The target is a PTS EIIB type-3 domain-containing protein from Enterococcus, possibly represented here by a single domain.

Target sequence: MKKVLWIYSLNVADGGGPIGYAVNTVGILTKERQAKLQGELGPAISLQFISYDITSKAVPAADLIIFNDRDAIYLSEAVKKNGLAISYRDLLIGNEEKIIQMIKAFFELPKN

The starting design is a 74-residue minibinder: SDEAIRERIIKKFQEKFKKTDDPVEIDRLVALQGKEIAASIPGIQLIEVTDDLGTRYDEKTNTIYVNVDALKNN

Predicted structure:
């Protein structure tokens, strides 16, 4: 099973609150939409949505890290090295099928 | 329910986002989406900001930060 972490929000640990652009597409996502995405990825991929603290030196443990391309300036190269930048437009228009196909292609899985 | 209201507003704005590639208009629509969600769902706080951090949501405090500079331009 492959582990995918989707950074759905960025924050600052000193209590500054959320920053960046990730929150517009997933911070208001319903449980129903999250479950739909997991179901379309299938049993070979585990999808988790996380909030990431930009002051952290730690790289989250995952086979793939997904982030909003407009948030790239807030993320370390270590996080981005094996990450997948999703275009802000695709997130805003809810182009979930394209995002799912990008994840499956990263792991070389059949396109459904 | 609050989830149903959020989903309705998100889907409405997805249709608006599909009709534009202009980054200024996109930022305006994102701010309007945030305001509409805050106005429609009891308990969501709204804070107006002028920073470069964009319109965003803090789920810990149930607060939407709306970038009002984005609302000043068409």
């Amino acid at each position: 099973m492959k582990k995918v972490l989707w950074i759905y929000s960025l924050n600052v640990a000193d209590g500054g609150g959320p920053i960046g652009y990730a929150v517009n597409t997933v911070g208001i996502l319903t449980k129903e939409r999250q479950a739909k995405l997991q179901g379309e990825l299938g049993p070979a991929i585990s999808l988790q949505f996380i909030s990431y603290d930009i002051t952290s030196k730690a790289v989250p443990a995952a086979d793939l890290i997904i982030f909003n391309d407009r948030d790239a300036i807030y993320l370390s190269e270590a996080v981005k090295k094996n990450g997948l930048a999703i275009s802000y437009r695709d997130l805003l228009i809810g182009n979930e099928e394209k995002i799912i196909q990008m994840i499956k292609a990263f792991f070389e899985l059949p396109k459904n | 329910s609050d989830e149903a209201i959020r989903e309705r507003i998100i889907k409405k704005f997805q249709e608006k986002f599909k009709k534009t590639d202009d980054p200024v208009e996109i930022d305006r629509l994102v701010a309007l989406q945030g305001k509409e969600i805050a106005a429609s769902i009891p308990g969501i706080q709204l804070i107006e900001v002028t920073d470069d951090l964009g319109t965003r949501y803090d789920e810990k405090t149930n607060t939407i930060y709306v970038n009002v500079d984005a609302l000043k331009n068409n």

The site combines a long target loop, running through Pro18, Ile19 and Gly27, with a helical surface where Leu92 and Ile93 lie alongside the basic Arg70 and Arg89. The binder meets the loop mainly with its strands and a connecting loop, and the helical surface with its two helices. All structures and outcomes here come from computational predictions assessed at the interface, not from measurements. Every mutation is in the binder, and each variant is compared with its parent, the best design up to that point.

Introduced into the starting design, p.Leu53Ser produces a predicted gain in binding. In this binder loop, leucine touches only target Ile19. Serine keeps that contact and hydrogen-bonds to the backbone of target Gly20, as does its neighbour Gly54, while binder Ile26 picks up target Arg89. The small polar side chain probably lets the two loops fit closely together. This variant becomes the parent.

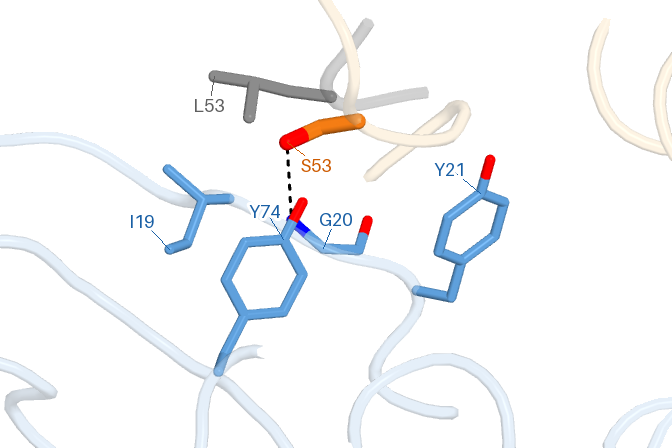
The p.Leu53Ser site near target Ile19, Gly20 and Tyr74, with the old side chain in gray, the new one in orange and target residues in blue. Here and below, any dashes link polar atoms that lie close in one sampled model; the text follows the consensus of the predictions, so the two can differ.

Modeling suggests that, with p.Ile10Phe, the binder retains its affinity. This helix 1 position trades target Ile28 for Arg33, Ile93 and Gly94, and binder Gln14 gains a hydrogen bond to the target's Ile93 backbone. The ring seems to relocate the packing without improving it, and the parent stays.

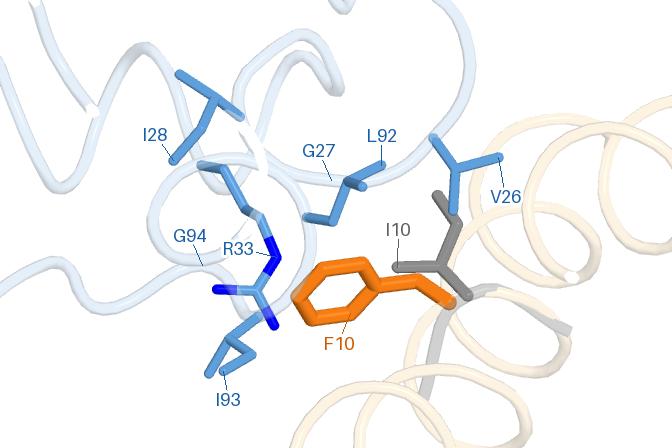
Close-up of p.Ile10Phe with target Ile28, Arg33, Ile93 and Gly94.

In this model, p.Lys18Asp + p.Ile26Val appears to leave the binder worse at binding. In helix 1, Asp18 keeps the backbone hydrogen bond to target Arg89 and adds a salt bridge, but gives up lysine's contact with target Ile93. In helix 2, Val26 still reaches target Tyr88 but no longer Arg89. The new charge pair may not repay the lost packing, and the pair is dropped.

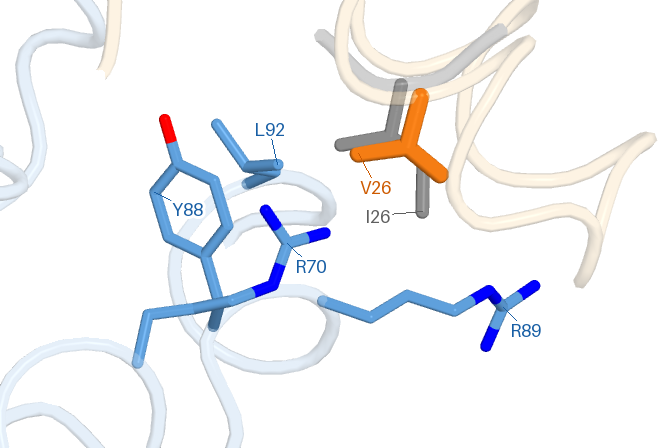
Close-up of p.Ile26Val with target Tyr88, Arg89 and Leu92.

Carrying p.Ile10Phe + p.Pro23Arg, the binder is predicted to interact far more weakly than the parent, and cannot be placed reliably on the target. Phe10 is tolerated alone, so suspicion falls on Arg23 or on the combination. Pro23, early in helix 2, grazes target Arg70, and an arginine there could both repel that residue and remove the proline's rigidity.

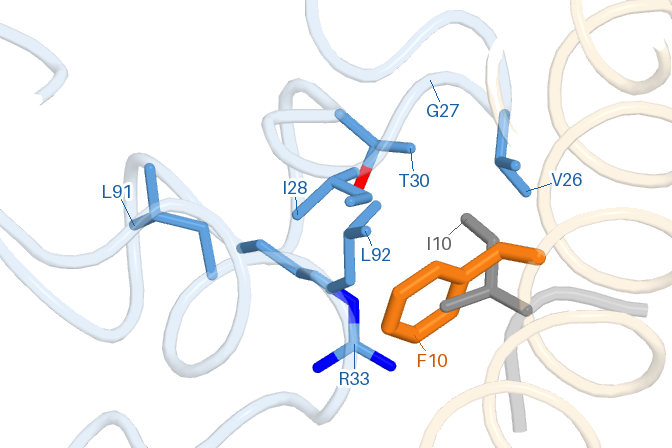
Close-up of p.Ile10Phe with target Ile28, Arg33 and Leu92.

On its own, p.Ile26Ala produces no net change in predicted binding. Isoleucine lies against target Tyr88 and Arg89, whereas alanine only brushes Leu92. That packing seems dispensable, which hints that Asp18 is the costlier half of the earlier pair, though valine is never tested alone. The parent keeps Ile26.

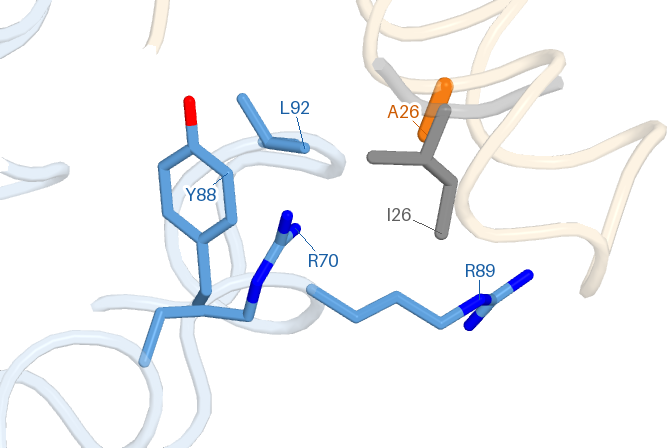
Close-up of p.Ile26Ala with target Tyr88, Arg89 and Leu92.

Modeling suggests that p.Thr20Asp costs the binder a great deal of affinity, leaving no dependable binding pose. Thr20, in the loop between the helices, hydrogen-bonds through its backbone to target Arg89. An acid might look attractive beside arginine, but it could disturb the loop's shape or crowd the binder's own Asp21. Threonine stays.

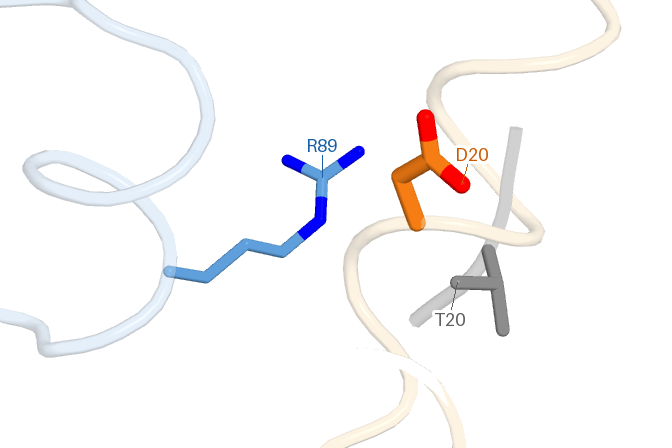
Close-up of p.Thr20Asp near target Arg89, with the variant superposed on the parent's pose.

In the model, p.Glu3Val + p.Tyr57Phe leaves the binder no better or worse at binding. In helix 1, Val3 gives up hydrogen bonds to the backbone of target Lys31 and Glu32, but also removes an acid from beside Glu32. In strand 2, Phe57 rests against target Asn24 and Thr25, losing tyrosine's Val26 contact and backbone bond to Thr25. Relief of repulsion may offset these losses; neither mutation is kept.

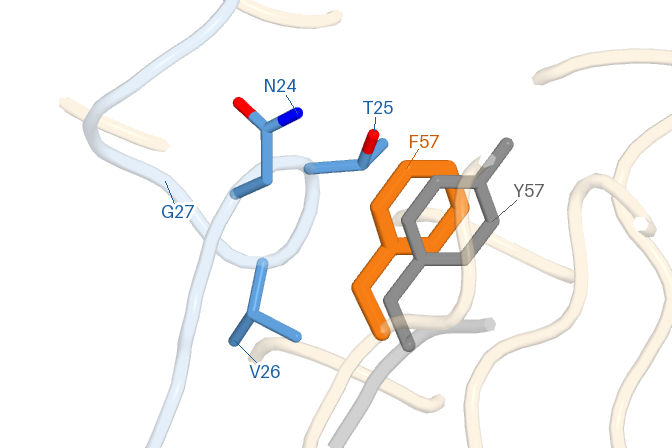
Close-up of p.Tyr57Phe with target Asn24, Thr25 and Val26.

With p.Ser53Phe, the predicted interaction matches that of the parent. Phenylalanine loses serine's hydrogen bond to target Gly20, but still covers Ile19 and Gly20 and extends to Tyr74. Smallness is therefore not essential, since aromatic packing can apparently substitute for the polar contact. Serine remains.

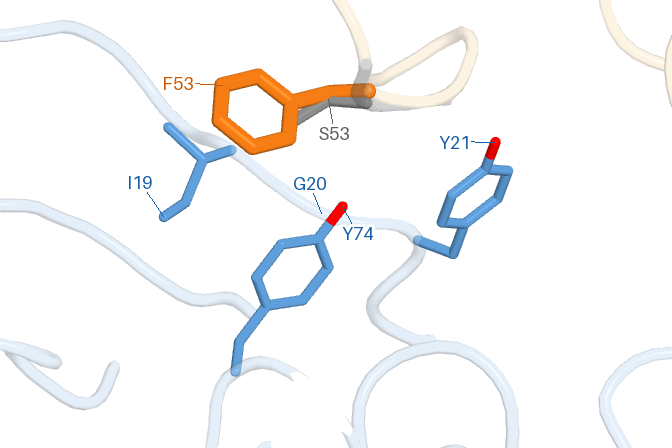
Close-up of p.Ser53Phe with target Ile19, Gly20 and Tyr74.

Introduced into the parent, p.Ser53Lys produces a predicted loss in binding and is discarded. Lysine leaves target Ile19 and scarcely reaches Gly20, and the hydrogen bonds to Gly20 from binder positions 53 and 54 disappear. Across all the side chains tried here, close engagement of both Ile19 and Gly20 seems to be what counts.

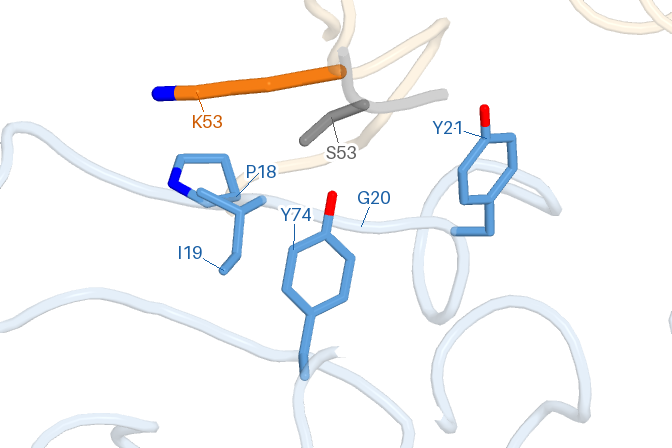
Close-up of p.Ser53Lys with target Ile19, Gly20 and Tyr74.

Modeling suggests that, with p.Asp21Glu + p.Gly34His, the binder gains affinity. In the loop, Glu21 exchanges the salt bridge to target Arg89 for simple packing. In helix 2, His34 lightly touches target Val26 and Ile28, where glycine skims only Val26. Binder Gln33 gains a hydrogen bond to the target's Gly27 backbone, while binder Ile10 moves from Ile28 to Gly27 and Arg6 from Gly27 to Val26. The target loop may be better seated, though this variant cannot apportion the credit. Both mutations enter the parent.

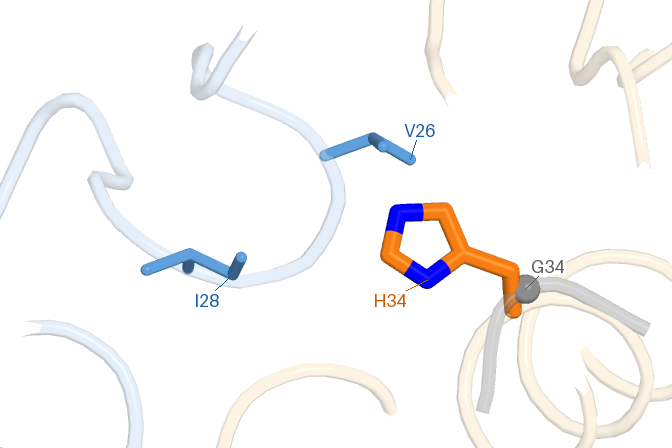
Close-up of p.Gly34His with target Val26 and Ile28.

In this model, p.Ile37Val + p.Gly54Pro appears to weaken binding. Val37, in helix 2, still contacts target Val26. Pro54 lies against target Gly20 and Tyr21, but the backbone hydrogen bond to Gly20 is gone, plausibly because proline has no amide hydrogen and restricts the loop. Binder Gln33 also loses target Gly27. The effects are not separated, and the parent stands.

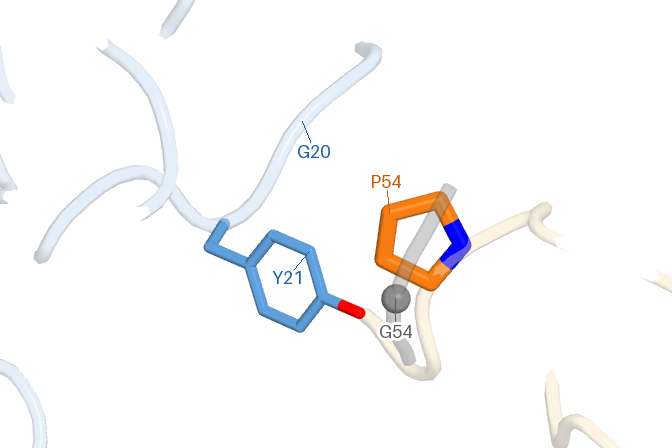
Close-up of p.Gly54Pro with target Gly20 and Tyr21.

Carrying p.Asp58Pro, the binder forms a far weaker predicted interaction. This strand 2 position touches target Pro18 either way, so the local contact explains little. Further off, binder Ile26 and Val30 lose target Tyr88, and Gln33 loses Gly27. Proline may distort the strand and shift how the whole binder sits, so Asp58 stays.

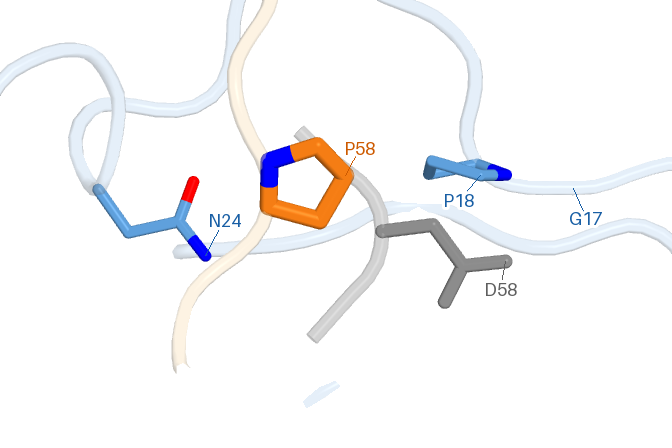
Close-up of p.Asp58Pro with target Gly17, Pro18 and Asn24.

Introducing p.Gln14Tyr + p.Val30Tyr produces a large predicted loss in binding. In helix 1, Tyr14 extends glutamine's contact with target Ile93 to Leu92 and Gly94 and hydrogen-bonds to Arg33. In helix 2, Tyr30 keeps target Leu92 but swaps Tyr88 for Ile28. Meanwhile, binder Phe17 loses its backbone bond to target Arg89, and Ile26 loses Tyr88. The rings together may prop the helices out of position, and neither is kept.

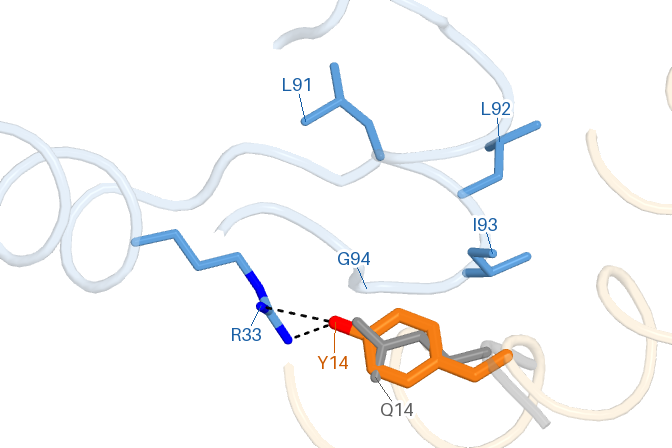
Close-up of p.Gln14Tyr with target Arg33, Leu92, Ile93 and Gly94.

Modeling suggests that, with p.Tyr57Leu + p.Glu59Asp, the binder loses affinity. Leu57 makes a backbone hydrogen bond to target Asn24 and touches Thr25, but lacks tyrosine's contact with Val26. In the following loop, Asp59 loses glutamate's hydrogen bond to target Tyr8, probably for want of reach. Binder Gln33 also lets go of target Gly27. Either shortening could be responsible, and the parent is unchanged.

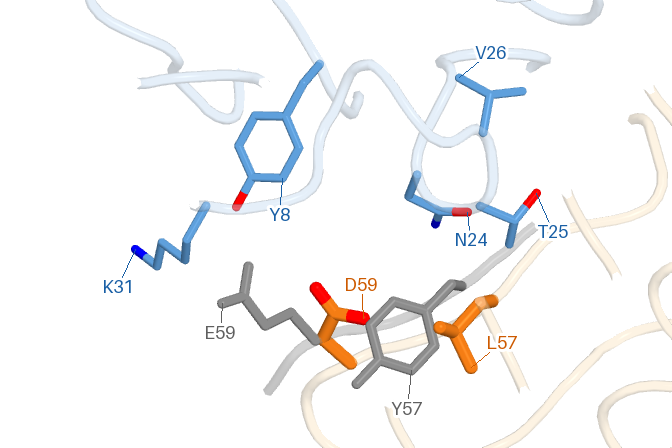
Close-up of p.Tyr57Leu + p.Glu59Asp with target Tyr8, Asn24, Thr25 and Val26.

In the model, p.Arg6Pro + p.His34Gly leaves the binder worse at binding. Both positions, which had touched target Val26, lose any consistent contact. The pose shifts, pulling binder Ile26 and Val30 off target Tyr88. Proline and glycine both tend to destabilize helices, so either could contribute, and the pair is set aside.

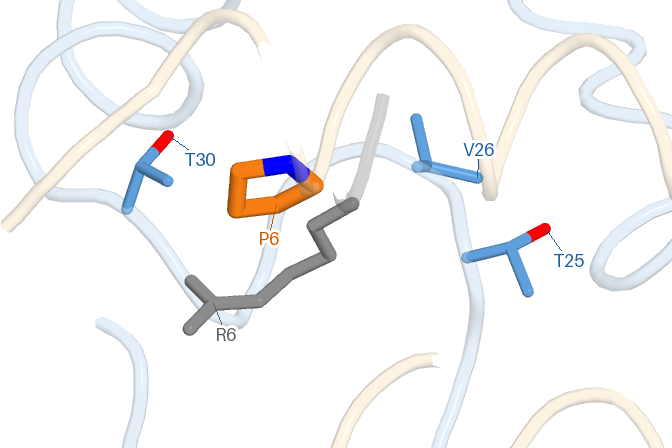
Close-up of p.Arg6Pro with target Thr25, Val26 and Thr30.

Carrying p.Arg6Glu + p.Glu7Thr, the binder forms a stronger predicted interaction than the parent. In helix 1, Glu6 replaces arginine's packing against target Val26 with a hydrogen bond to the Gly27 backbone. Thr7 gives up a salt bridge to target Arg33 and just grazes Glu32. Gripping the loop backbone may be worth more than that charge pair, though neither mutation is tested alone. Both are carried forward.

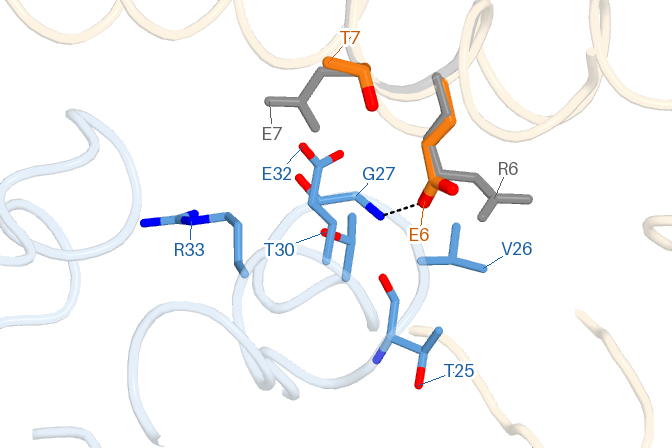
Close-up of p.Arg6Glu + p.Glu7Thr with target Val26, Gly27, Glu32 and Arg33.

Introduced into this parent, p.Glu21Asp produces no net change in predicted binding. The reversion restores the salt bridge to target Arg89 in place of glutamate's packing, and binder Glu59 gains contact with target Asn24. Either acid serves, which suggests that His34 accounts for the earlier gain, although the background has since changed. Glu21 stays.

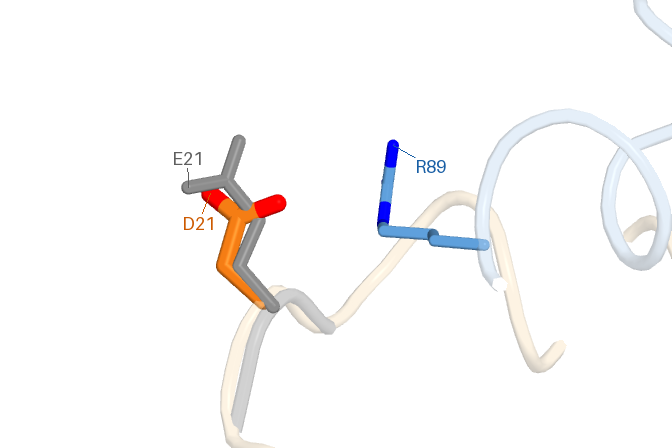
Close-up of p.Glu21Asp with target Arg89.

Modeling suggests that, with p.Ile64Leu + p.Tyr65Phe, the binder loses much of its affinity. Both strand 3 positions keep their contacts, 64 faintly with target Val26 and 65 with Pro18, while binder Tyr57 loses its backbone bond to target Asn24. These contacts do not explain so large a drop, and the pair is dropped.

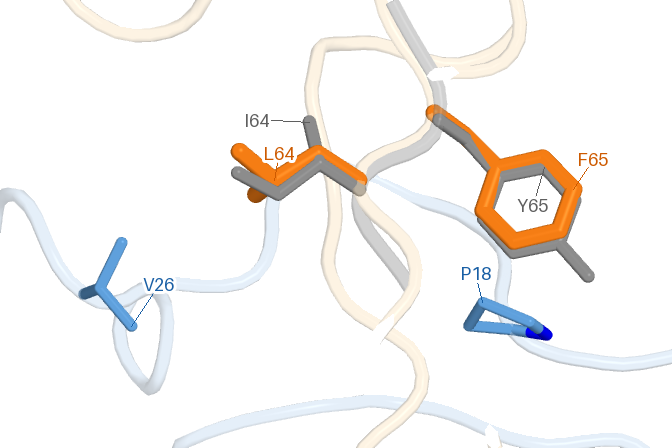
Close-up of p.Ile64Leu + p.Tyr65Phe with target Pro18 and Val26.

The best design overall carries p.Arg6Glu + p.Glu7Thr + p.Asp21Glu + p.Gly34His + p.Leu53Ser. It is predicted to bind far better than the starting design, with a confidently modelled interface.

Final sequence: SDEAIETRIIKKFQEKFKKTEDPVEIDRLVALQHKEIAASIPGIQLIEVTDDSGTRYDEKTNTIYVNVDALKNN

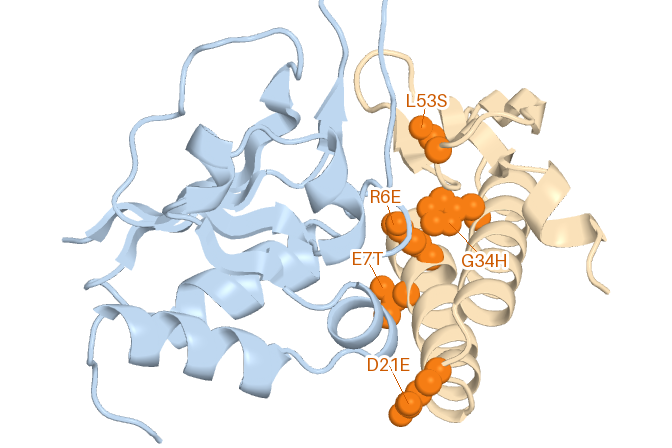
The final complex, with the target in pale blue, the binder in pale orange and side chains that differ from the start as orange spheres.

The predictions favor a binder that grips the backbone of the target's long loop. Ser53 and Gly54 bond to target Gly20, Arg56 to Pro18, Tyr57 to Asn24, and Glu6 and Gln33 to Gly27, while Glu59 reaches target Tyr8 and Thr25. Position 53 suits a small hydroxyl or an aromatic ring better than leucine or lysine. Binder Asp58 and Tyr65 cover target Pro18, and His34 and Ile37 lie against target Ile28 and Val26.

On the helical side, the models favor keeping binder Gln14, Phe17, Lys18 and Val30 against the target's Tyr88, Leu92 and Ile93 patch, Asp27 paired with target Arg70, and the backbone of residues 17, 18 and 20 bonded to target Arg89. Position 21 accepts either acid, and positions 10 and 26 allow some change in size.

The predictions disfavor aspartate at 20 and proline at 58. Less certainly, because they appear only in pairs, they argue against aspartate at 18, arginine at 23, proline at 6 or 54, tyrosines at 14 and 30, shortening 57 and 59, and even conservative changes at 64 and 65. In these models, an added salt bridge or ring counts for less than keeping the backbone hydrogen bonds in register.